# Mutating an antibody against a gene transfer agent family protein

How does an antibody grip a helical surface where greasy side chains lie next to charged ones? Burying methionine, isoleucine and phenylalanine is usually favorable, but stripping water from a nearby arginine or glutamate has a cost unless a polar partner takes its place. That was the problem posed by this site on a gene transfer agent family protein from Robiginitomaculum sp.

All structures and binding effects here were computed, so treat them as plausible guesses rather than measurements.

The target: MNGYQKGDVAIKIEGRNYRLRLTLGSLAEIEERLDVKGPLALAEKIRSFGAKNRSNSEALTLLECLMCVAGHKGDVSVPHMVRRAKPMDYMPAIATLFEETFS

The starting antibody Fv: VH: EVHLLESGGNLVQPGGSLRLSCAASGFTSEFFIMSWVRQAPGKGLEWVSGVYLFFEYIDYADAVKGRFTITRDNSKNTLYLQMNSLRAEDTAIYYCAKQTLRKQITRTDSWGQGTLVTVSS VL: DIQMTQSPSSLSASVGDRVTITCQASQDSNESIAWYQQKPGKAPELRIYDTSKLHTGVPSRFSGSGSGTDFTFTISSLQPEDIATYYCQQSYFVLSTFGPGTKVDIK

Computed backbone of the complex, before any changes:
């Protein structure tokens, strides 16, 4: 049921808990969804996510991808909750996942 | 060892502008926070602003929003604080600080020596 | 904005005394609390982070504890070199708030 794995990061969006996961095996899907090729292009895209203190559709696409990798694929609440997420709900978790993967 | 050196503190009149610099060295990644913390004479520490370098995610204390702006140079080894519409209450020593962020746990583990800004007629 | 209080605002103690400083944060946070020592004319220096973890090189006479909104910083046996002002800090990502400080002196 829970599906937790080592390296997962928890987030909360409007009181509901979700898991985020980044694996090296998932990068190809993320690159396709963000329309970038290779880890340098992905890193450059992600650098743009913090430019404003407001929602960014590409950042929310990444958020949804990371939720799906963590086992939330097919959870009907995910698309709705992603739209409601605020940057401070997920940016710290994305920072942690990428620091652990690329450091 | 991370090293931080602030510069640009000066005497300015109210309504004036000033740009502070923080020269930074010894970093091996951008997965950390740089921040500005100020201390008015005889007073405590007050957080002013911070940036998570990898995303360039920036926020400011309410007291300085709209007046202060963080920017970086092309080499990304110098952080700037552009201060506009300065007021007497902005008088302080301004510290540049590095905060390690690890698994969402933050600690400010490097500080510069500070640069003095005086806003007075 | 997040509000932080500290008690006491100042204290005097003898060498060897146990010194306790408290910090109270806003109620809606399980955020990281850190403690800093600042000597006159110097930048602050980290002593404790994540409520209870000693920063590298910090003597074991320093400790921290707490949960929820109430946090404690302790010097188990005050030494002359511990004369300073101590600040607590609550942080969440780039956001941060400092307590007003506690000045510690030797009698």
């Amino acid at each position: 049921m829970n599906g937790y794995q080592k390296g997962d990061v928890a987030i909360k969006i409007e009181g509901r808990n979700y898991r985020l996961r980044l694996t090296l095996g998932s990068l190809a899907e993320i690159e396709e969804r963000l329309d970038v090729k290779g880890p340098l292009a992905l890193a450059e895209k992600i650098r743009s996510f913090g430019a404003k203190n407001r929602s960014n559709s590409e950042a929310l696409t990444l958020l949804e991808c990371l939720m799906c990798v963590a086992g939330h694929k097919g959870d009907v609440s995910v698309p709705h909750m992603v739209r409601r997420a605020k940057p401070m709900d997920y940016m710290p978790a994305i920072a942690t996942l990428f620091e652990e993967t690329f450091s | 060892e991370v090293h931080l050196l602030e510069s640009g503190g000066n005497l300015v009149q109210p309504g004036g502008s000033l740009r502070l610099s923080c020269a930074a060295s010894g970093f091996t990644s951008e997965f950390f926070i740089m921040s500005w913390v100020r201390q008015a004479p005889g007073k405590g520490l007050e957080w002013v602003s911070g940036v998570y370098l990898f995303f360039e995610y920036i926020d400011y204390a309410d007291a300085v929003k709209g007046r202060f702006t963080i920017t970086r140079d092309n080499s990304k080894n110098t952080l700037y604080l552009q201060m506009n519409s300065l007021r007497a209450e902005d008088t302080a020593i301004y510290y540049c600080a590095k905060q390690t962020l690890r698994k969402q746990i933050t600690r400010t583990d490097s500080w510069g020596q500070g640069t003095l800004v005086t806003v007075s007629s | 904005d997040i509000q932080m209080t500290q008690s006491p605002s100042s204290l005097s103690a003898s060498v060897g005394d146990r010194v306790t400083i408290t910090c109270q944060a806003s109620q809606d946070s399980n955020e990281s609390i850190a403690w800093y020592q600042q000597k006159p004319g110097k930048a602050p220096e980290l002593r404790i982070y994540d409520t209870s973890k000693l920063h590298t090189g910090v003597p074991s006479r320093f400790s921290g504890s707490g949960s929820g909104t109430d946090f404690t910083f302790t010097i188990s046996s005050l030494q002359p070199e511990d004369i300073a002002t101590y600040y607590c800090q609550q942080s969440y990502f780039v956001l941060s708030t400092f307590g007003p400080g506690t000045k510690v002196d030797i009698k």

Numbering runs sequentially along each chain, not by an antibody scheme. Each mutant was built from and compared with the best design so far, called the reference.

## Heavy-chain E30D and L101K

Heavy-chain E30, in CDR-H1, formed a salt bridge with target R47, while heavy-chain L101, in CDR-H3, grazed target A95. This mutant was predicted to bind far more weakly than the reference and was dropped. It could not be placed reliably on the target, so the cause remained unclear.

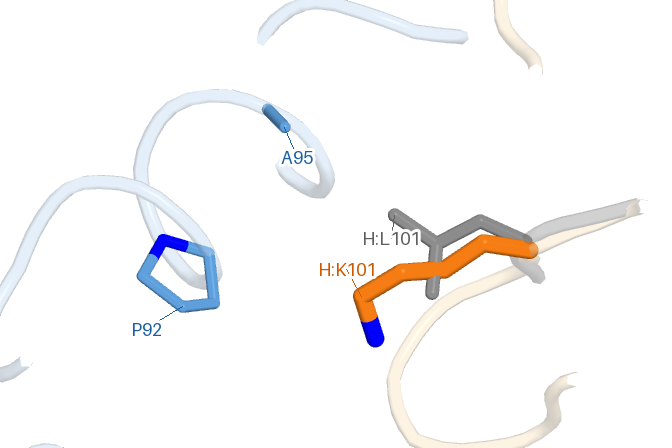
Heavy-chain L101K near target P92 and A95, with the old side chain gray, the new one orange and target residues blue. In every panel, a dashed line is a polar contact in that particular model; the text counts only contacts that most of the models share.

## Heavy-chain F54D and light-chain L95F

Heavy-chain F54, in CDR-H2, lay against target A43, I46 and R47. Light-chain L95, in CDR-L3, brushed target M88. When both mutations went in, predicted affinity fell sharply, and the reference stayed. No dependable pose emerged. Putting a carboxylate against nonpolar side chains was a plausible penalty, though the light-chain change may have contributed.

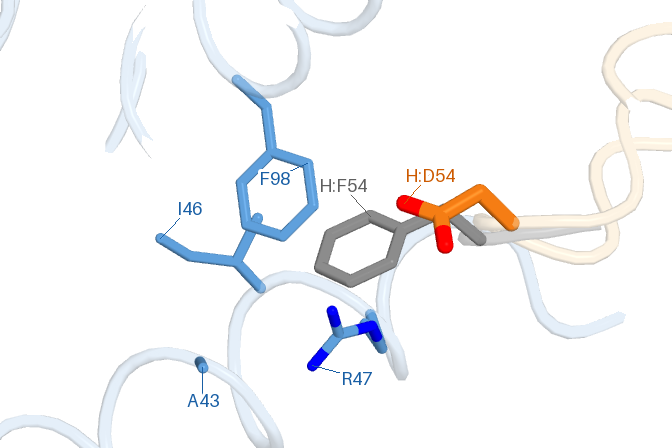
Heavy-chain F54D beside target A43, I46, R47 and F98.

## Heavy-chain F55I and light-chain Y92G

Heavy-chain F55 nestled among target I46, M91, I94 and A95 and made a backbone hydrogen bond to G50. Light-chain Y92 rested on target M88 and hydrogen-bonded to its backbone. With both rings replaced, the mutant badly underperformed the reference in the prediction and was discarded. Its placement was uncertain, perhaps because too much aromatic packing surface had gone.

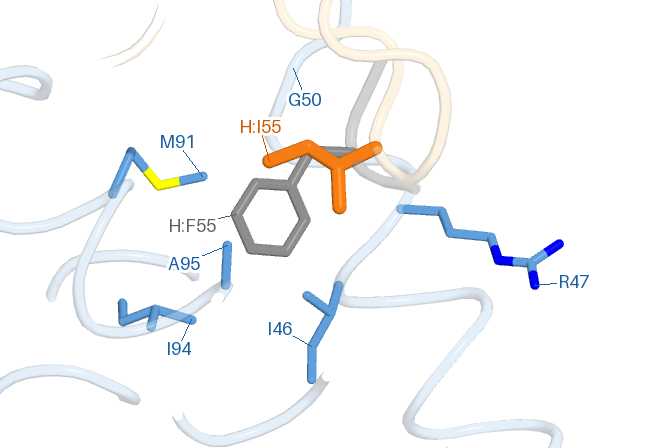
Heavy-chain F55I among target I46, G50, M91, I94 and A95.

## Heavy-chain L53I and R102I

Heavy-chain L53 skimmed target R47, and heavy-chain R102 formed a salt bridge with target E99. Calculations indicated that the two isoleucines favored complex formation, and this mutant became the reference. Heavy-chain I53 had no stable contact, and heavy-chain I102 only grazed target E99. The contacts did not explain the gain, but that salt bridge was evidently dispensable.

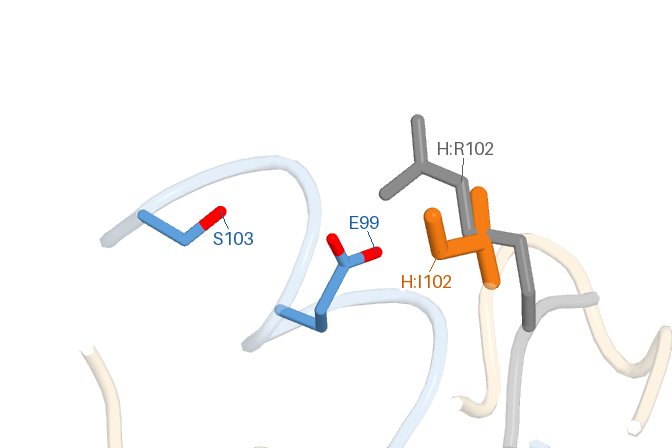
Heavy-chain R102I near target E99 and S103.

## Heavy-chain F54W and I58V

Heavy-chain F54 covered target A43, I46 and R47, while heavy-chain I58 just reached target K52. This mutant was predicted to bind about as strongly as the reference, which was retained. The tryptophan met target A43, I46, F98 and F102, and the valine's backbone hydrogen-bonded to target K52, but heavy-chain Y57 lost target M91. Gains and losses may have cancelled.

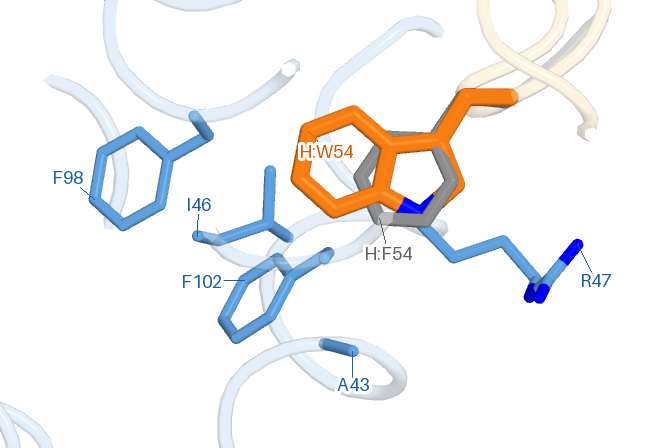
Heavy-chain F54W with target A43, I46, R47, F98 and F102.

## Heavy-chain Y57R and L101D

Heavy-chain Y57, in CDR-H2, sat on target P87, M88 and M91, and heavy-chain L101 lightly touched target E99. When the two charges were introduced, computed affinity fell, so neither was kept. The arginine lay against target K52, suggesting repulsion between like charges. The aspartate found no steady partner and was probably a poor neighbor for target E99.

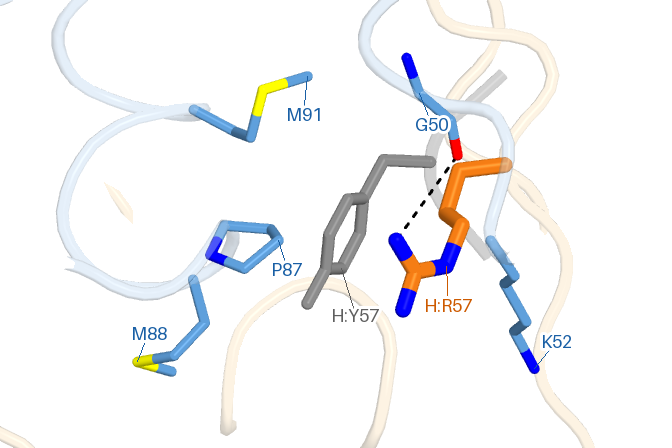
Heavy-chain Y57R near target K52, P87, M88 and M91.

## Heavy-chain Y52M and Q104W

Heavy-chain Y52 pressed against target A95, while heavy-chain Q104, in CDR-H3, skirted target V9, P92, A93 and T96. With these mutations in place, modelled binding fell far short of the reference, and the pair was dropped. There was no trustworthy pose to show whether the lost tyrosine or the added bulk mattered more.

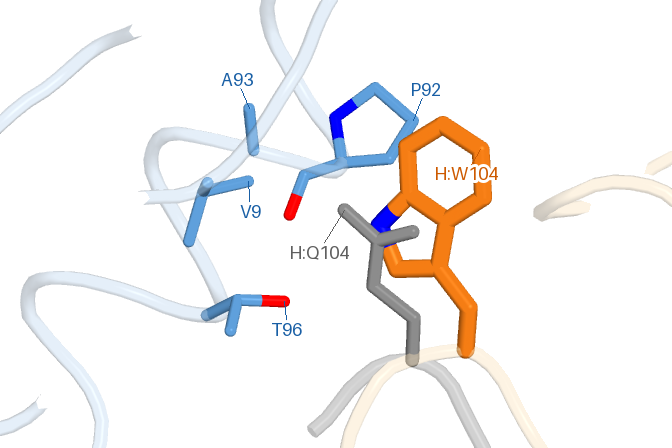
Heavy-chain Q104W beside target V9, P92, A93 and T96.

## Heavy-chain L101I and light-chain L95Y

Heavy-chain L101 grazed target E99, and light-chain L95 leaned on target M88. Calculations indicated that the mutations were roughly neutral toward complex formation, leaving the reference unchanged. Neither new residue held a steady contact, suggesting that the two leucines had contributed little.

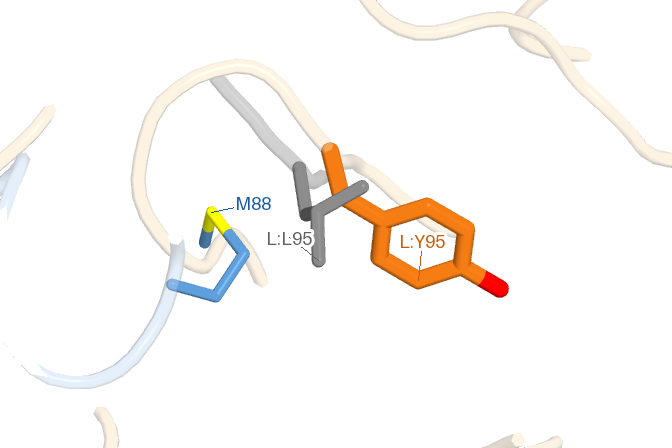
Light-chain L95Y near target M88.

## Heavy-chain F55W and Q104I

Heavy-chain F55 contacted target I46, R47, M91 and A95 and hydrogen-bonded to the G50 backbone. Heavy-chain Q104 brushed target V9, P92, A93 and T96. This mutant was predicted to bind much more weakly than the reference and was set aside. No clear binding mode emerged. Tryptophan may have been too large for the phenylalanine's niche, but its effect was not isolated.

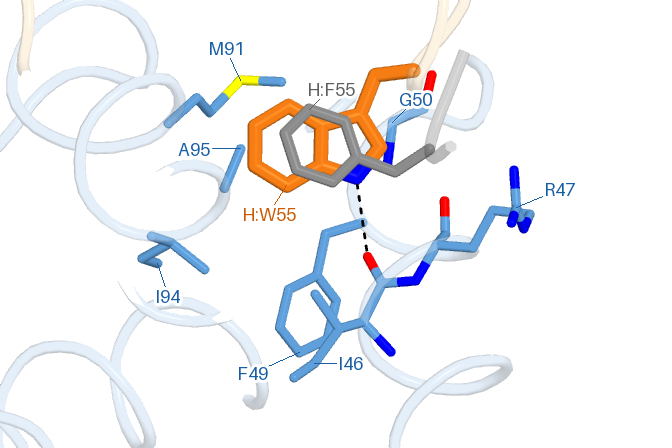
Heavy-chain F55W among target I46, R47, G50, M91 and A95.

## Heavy-chain E30K and Y57N

Heavy-chain E30 paired with target R47, and heavy-chain Y57 covered target P87, M88 and M91. When these mutations went in, predicted affinity dropped, and the reference stood. The antibody shifted: the lysine had no stable contact, the asparagine only skimmed target I46, R47 and M91, and heavy-chain F54 lost its packing on target A43, I46 and R47. Giving up both a charge pair and a ring probably cost more than the new pose recovered.

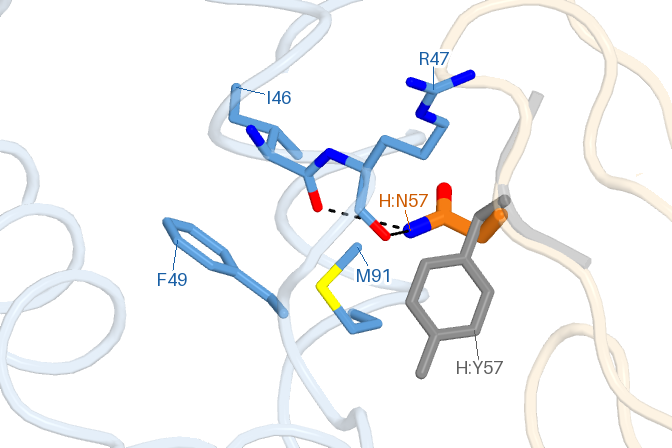
Heavy-chain Y57N near target I46, R47, F49 and M91, with the old binder laid onto the new pose.

## Heavy-chain I105T and light-chain F93L

Heavy-chain I105 had no consistent target contact, whereas light-chain F93 lay across target M88, P92 and A95. With both mutations in place, the design greatly underperformed the reference in the calculations and was rejected. It had no reliable pose. The lost ring seemed the likelier cause, although an indirect effect on CDR-H3 was possible.

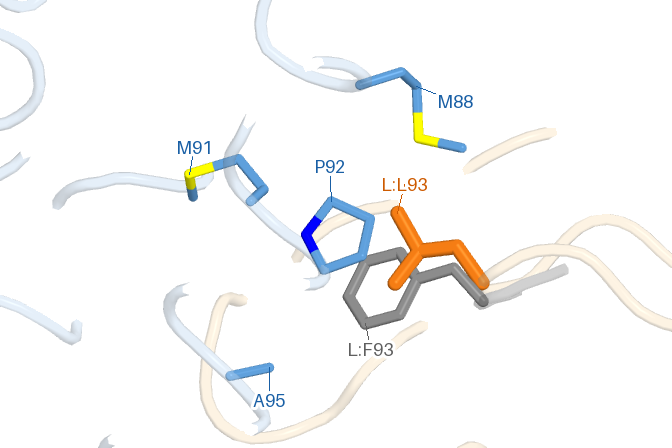
Light-chain F93L laid onto the earlier design's pose, near target M88, M91, P92 and A95.

## Light-chain Y92F and F93L

Both light-chain rings touched target M88, and light-chain F93 also reached target P92 and A95. Calculations indicated that the pair strongly disfavored complex formation, and it was not kept. Again the antibody could not be placed with confidence. Two large losses sharing light-chain F93L pointed toward that phenylalanine, without ruling out a role for the tyrosine hydroxyl.

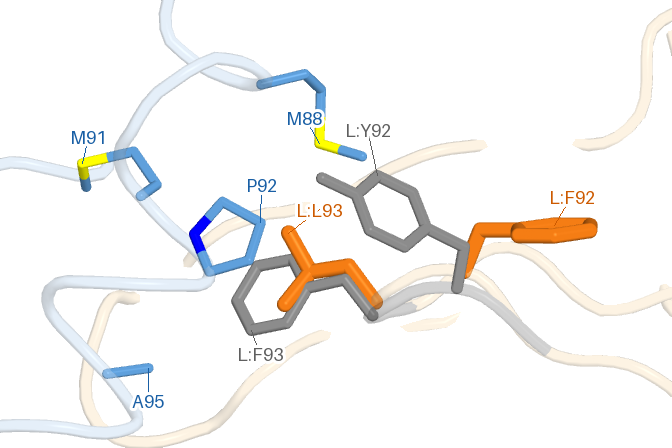
Light-chain Y92F and F93L laid onto the earlier design's pose, beside target M88, M91, P92 and A95.

## Heavy-chain Y57W and L101R

Heavy-chain Y57 rested on target P87, M88 and M91, while heavy-chain L101 hardly reached target E99. This mutant was predicted to bind more strongly than the reference and replaced it.

In a shifted pose, the tryptophan packed against target I46, M91 and I94 and hydrogen-bonded to the I46 backbone. The arginine formed a salt bridge with target E99 and hydrogen bonds to T96 and the P92 backbone. Heavy-chain Y52 also gained a hydrogen bond to target E99, while heavy-chain E30 lost its salt bridge. A broader ring on the nonpolar patch and a positive charge beside the glutamate may both have helped.

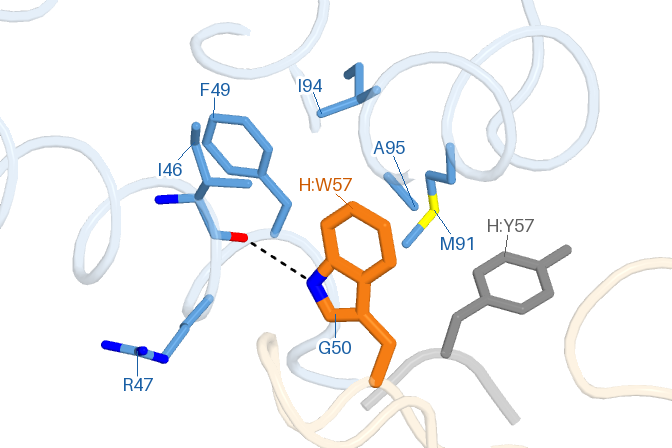
Heavy-chain Y57W with target I46, R47, M91, I94 and A95.

## Heavy-chain F31L and F55W

Heavy-chain F31, in CDR-H1, spanned target F98, E99, F102 and S103. Heavy-chain F55 now touched target A43, I46, R47 and F98. When both were mutated, expected affinity fell, so the reference was retained. The leucine kept only target S103, while the tryptophan settled against target I46, A95, F98 and F102. That rearrangement apparently did not make up for the lost packing.

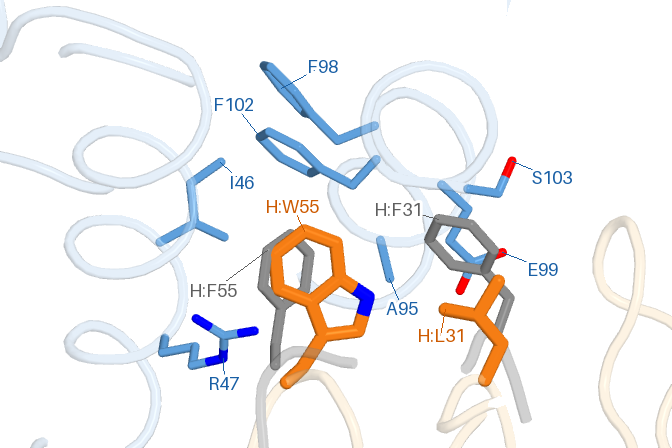
Heavy-chain F31L and F55W near target I46, A95, F98, E99, F102 and S103.

## Heavy-chain F31V and R101K

Heavy-chain F31 covered target F98, E99, F102 and S103, and heavy-chain R101 linked target P92, T96 and E99. With valine and lysine in place, predicted binding trailed the reference by a wide margin, and both were dropped. No convincing pose was found. Valine lacks the ring's reach, and lysine cannot reproduce arginine's spread of hydrogen bonds, so either could have been responsible.

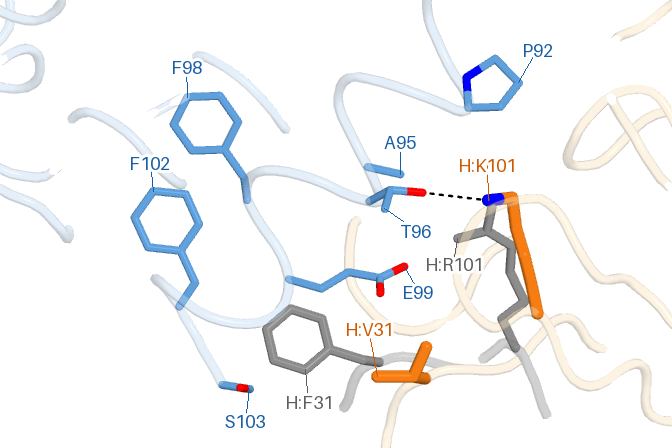
Heavy-chain F31V and R101K beside target P92, T96, F98, E99 and F102.

## Heavy-chain F54L and Q104G

Heavy-chain F54 by now made just a backbone hydrogen bond to target R47, and heavy-chain Q104 leaned on target T96. Calculations indicated that the mutations favored complex formation, and both were kept.

The leucine preserved that bond and added packing against target A43 and F98, while the glycine's backbone hydrogen-bonded to target E99. Heavy-chain F55 gained target M91, I94 and A95, although heavy-chain W57 released target I46. The smaller side chains may have let the loops seat more closely.

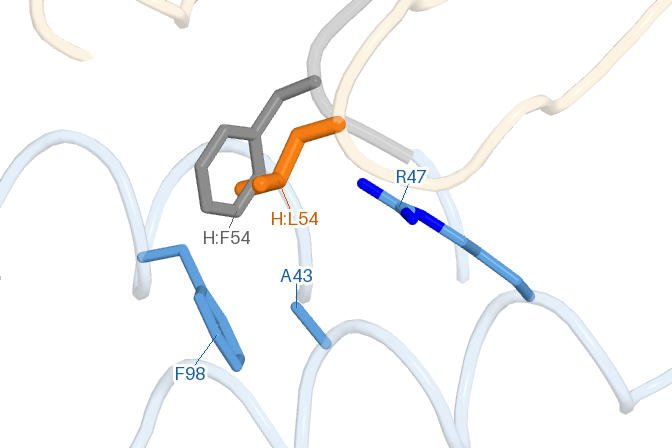
Heavy-chain F54L with target A43, R47 and F98.

## What this target wants from a binder

That last mutant was the best overall, with far better predicted binding than the start. It carried heavy-chain L53I, F54L, Y57W, L101R, R102I and Q104G.

Its sequence: VH: EVHLLESGGNLVQPGGSLRLSCAASGFTSEFFIMSWVRQAPGKGLEWVSGVYILFEWIDYADAVKGRFTITRDNSKNTLYLQMNSLRAEDTAIYYCAKQTRIKGITRTDSWGQGTLVTVSS VL: DIQMTQSPSSLSASVGDRVTITCQASQDSNESIAWYQQKPGKAPELRIYDTSKLHTGVPSRFSGSGSGTDFTFTISSLQPEDIATYYCQQSYFVLSTFGPGTKVDIK

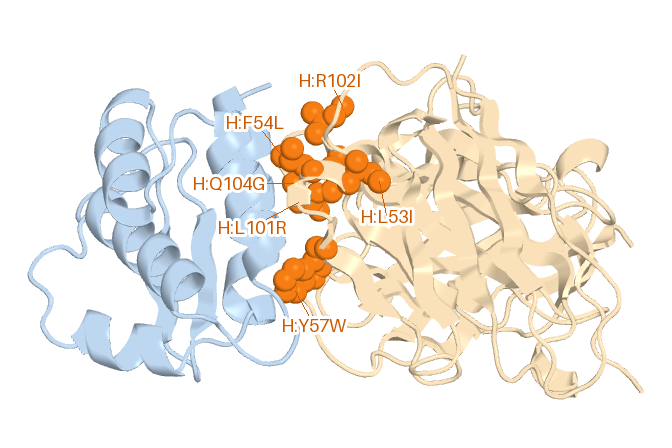
The whole final complex, with the target pale blue, the binder pale orange and side chains that differ from the start as orange spheres.

The final interface was modelled with confidence, but mutations always came in pairs, so preferences at single positions remain inferences.

The predictions favored aromatic cover for the target's nonpolar face. Heavy-chain F55 sat centrally among target I46, M91, I94, A95 and F98, flanked by heavy-chain F31 on target F98 and F102 and heavy-chain W57 on target P87, M88 and M91. Light-chain Y92 and F93 extended that cover over target M88, P92 and A95. Heavy-chain position 54 appeared to need a hydrophobic side chain, with leucine sufficient.

At the polar edge, they favored surrounding target E99 with an arginine at heavy-chain 101, a tyrosine at heavy-chain 52 and the backbone of a glycine at heavy-chain 104.

They disfavored mutants with aspartate at heavy-chain 54, arginine or asparagine at 57, lysine or aspartate at 101, or bulky hydrophobic residues at 104. The same went for every tested replacement of heavy-chain F31, heavy-chain F55 or light-chain F93, even though all those substitutes were hydrophobic.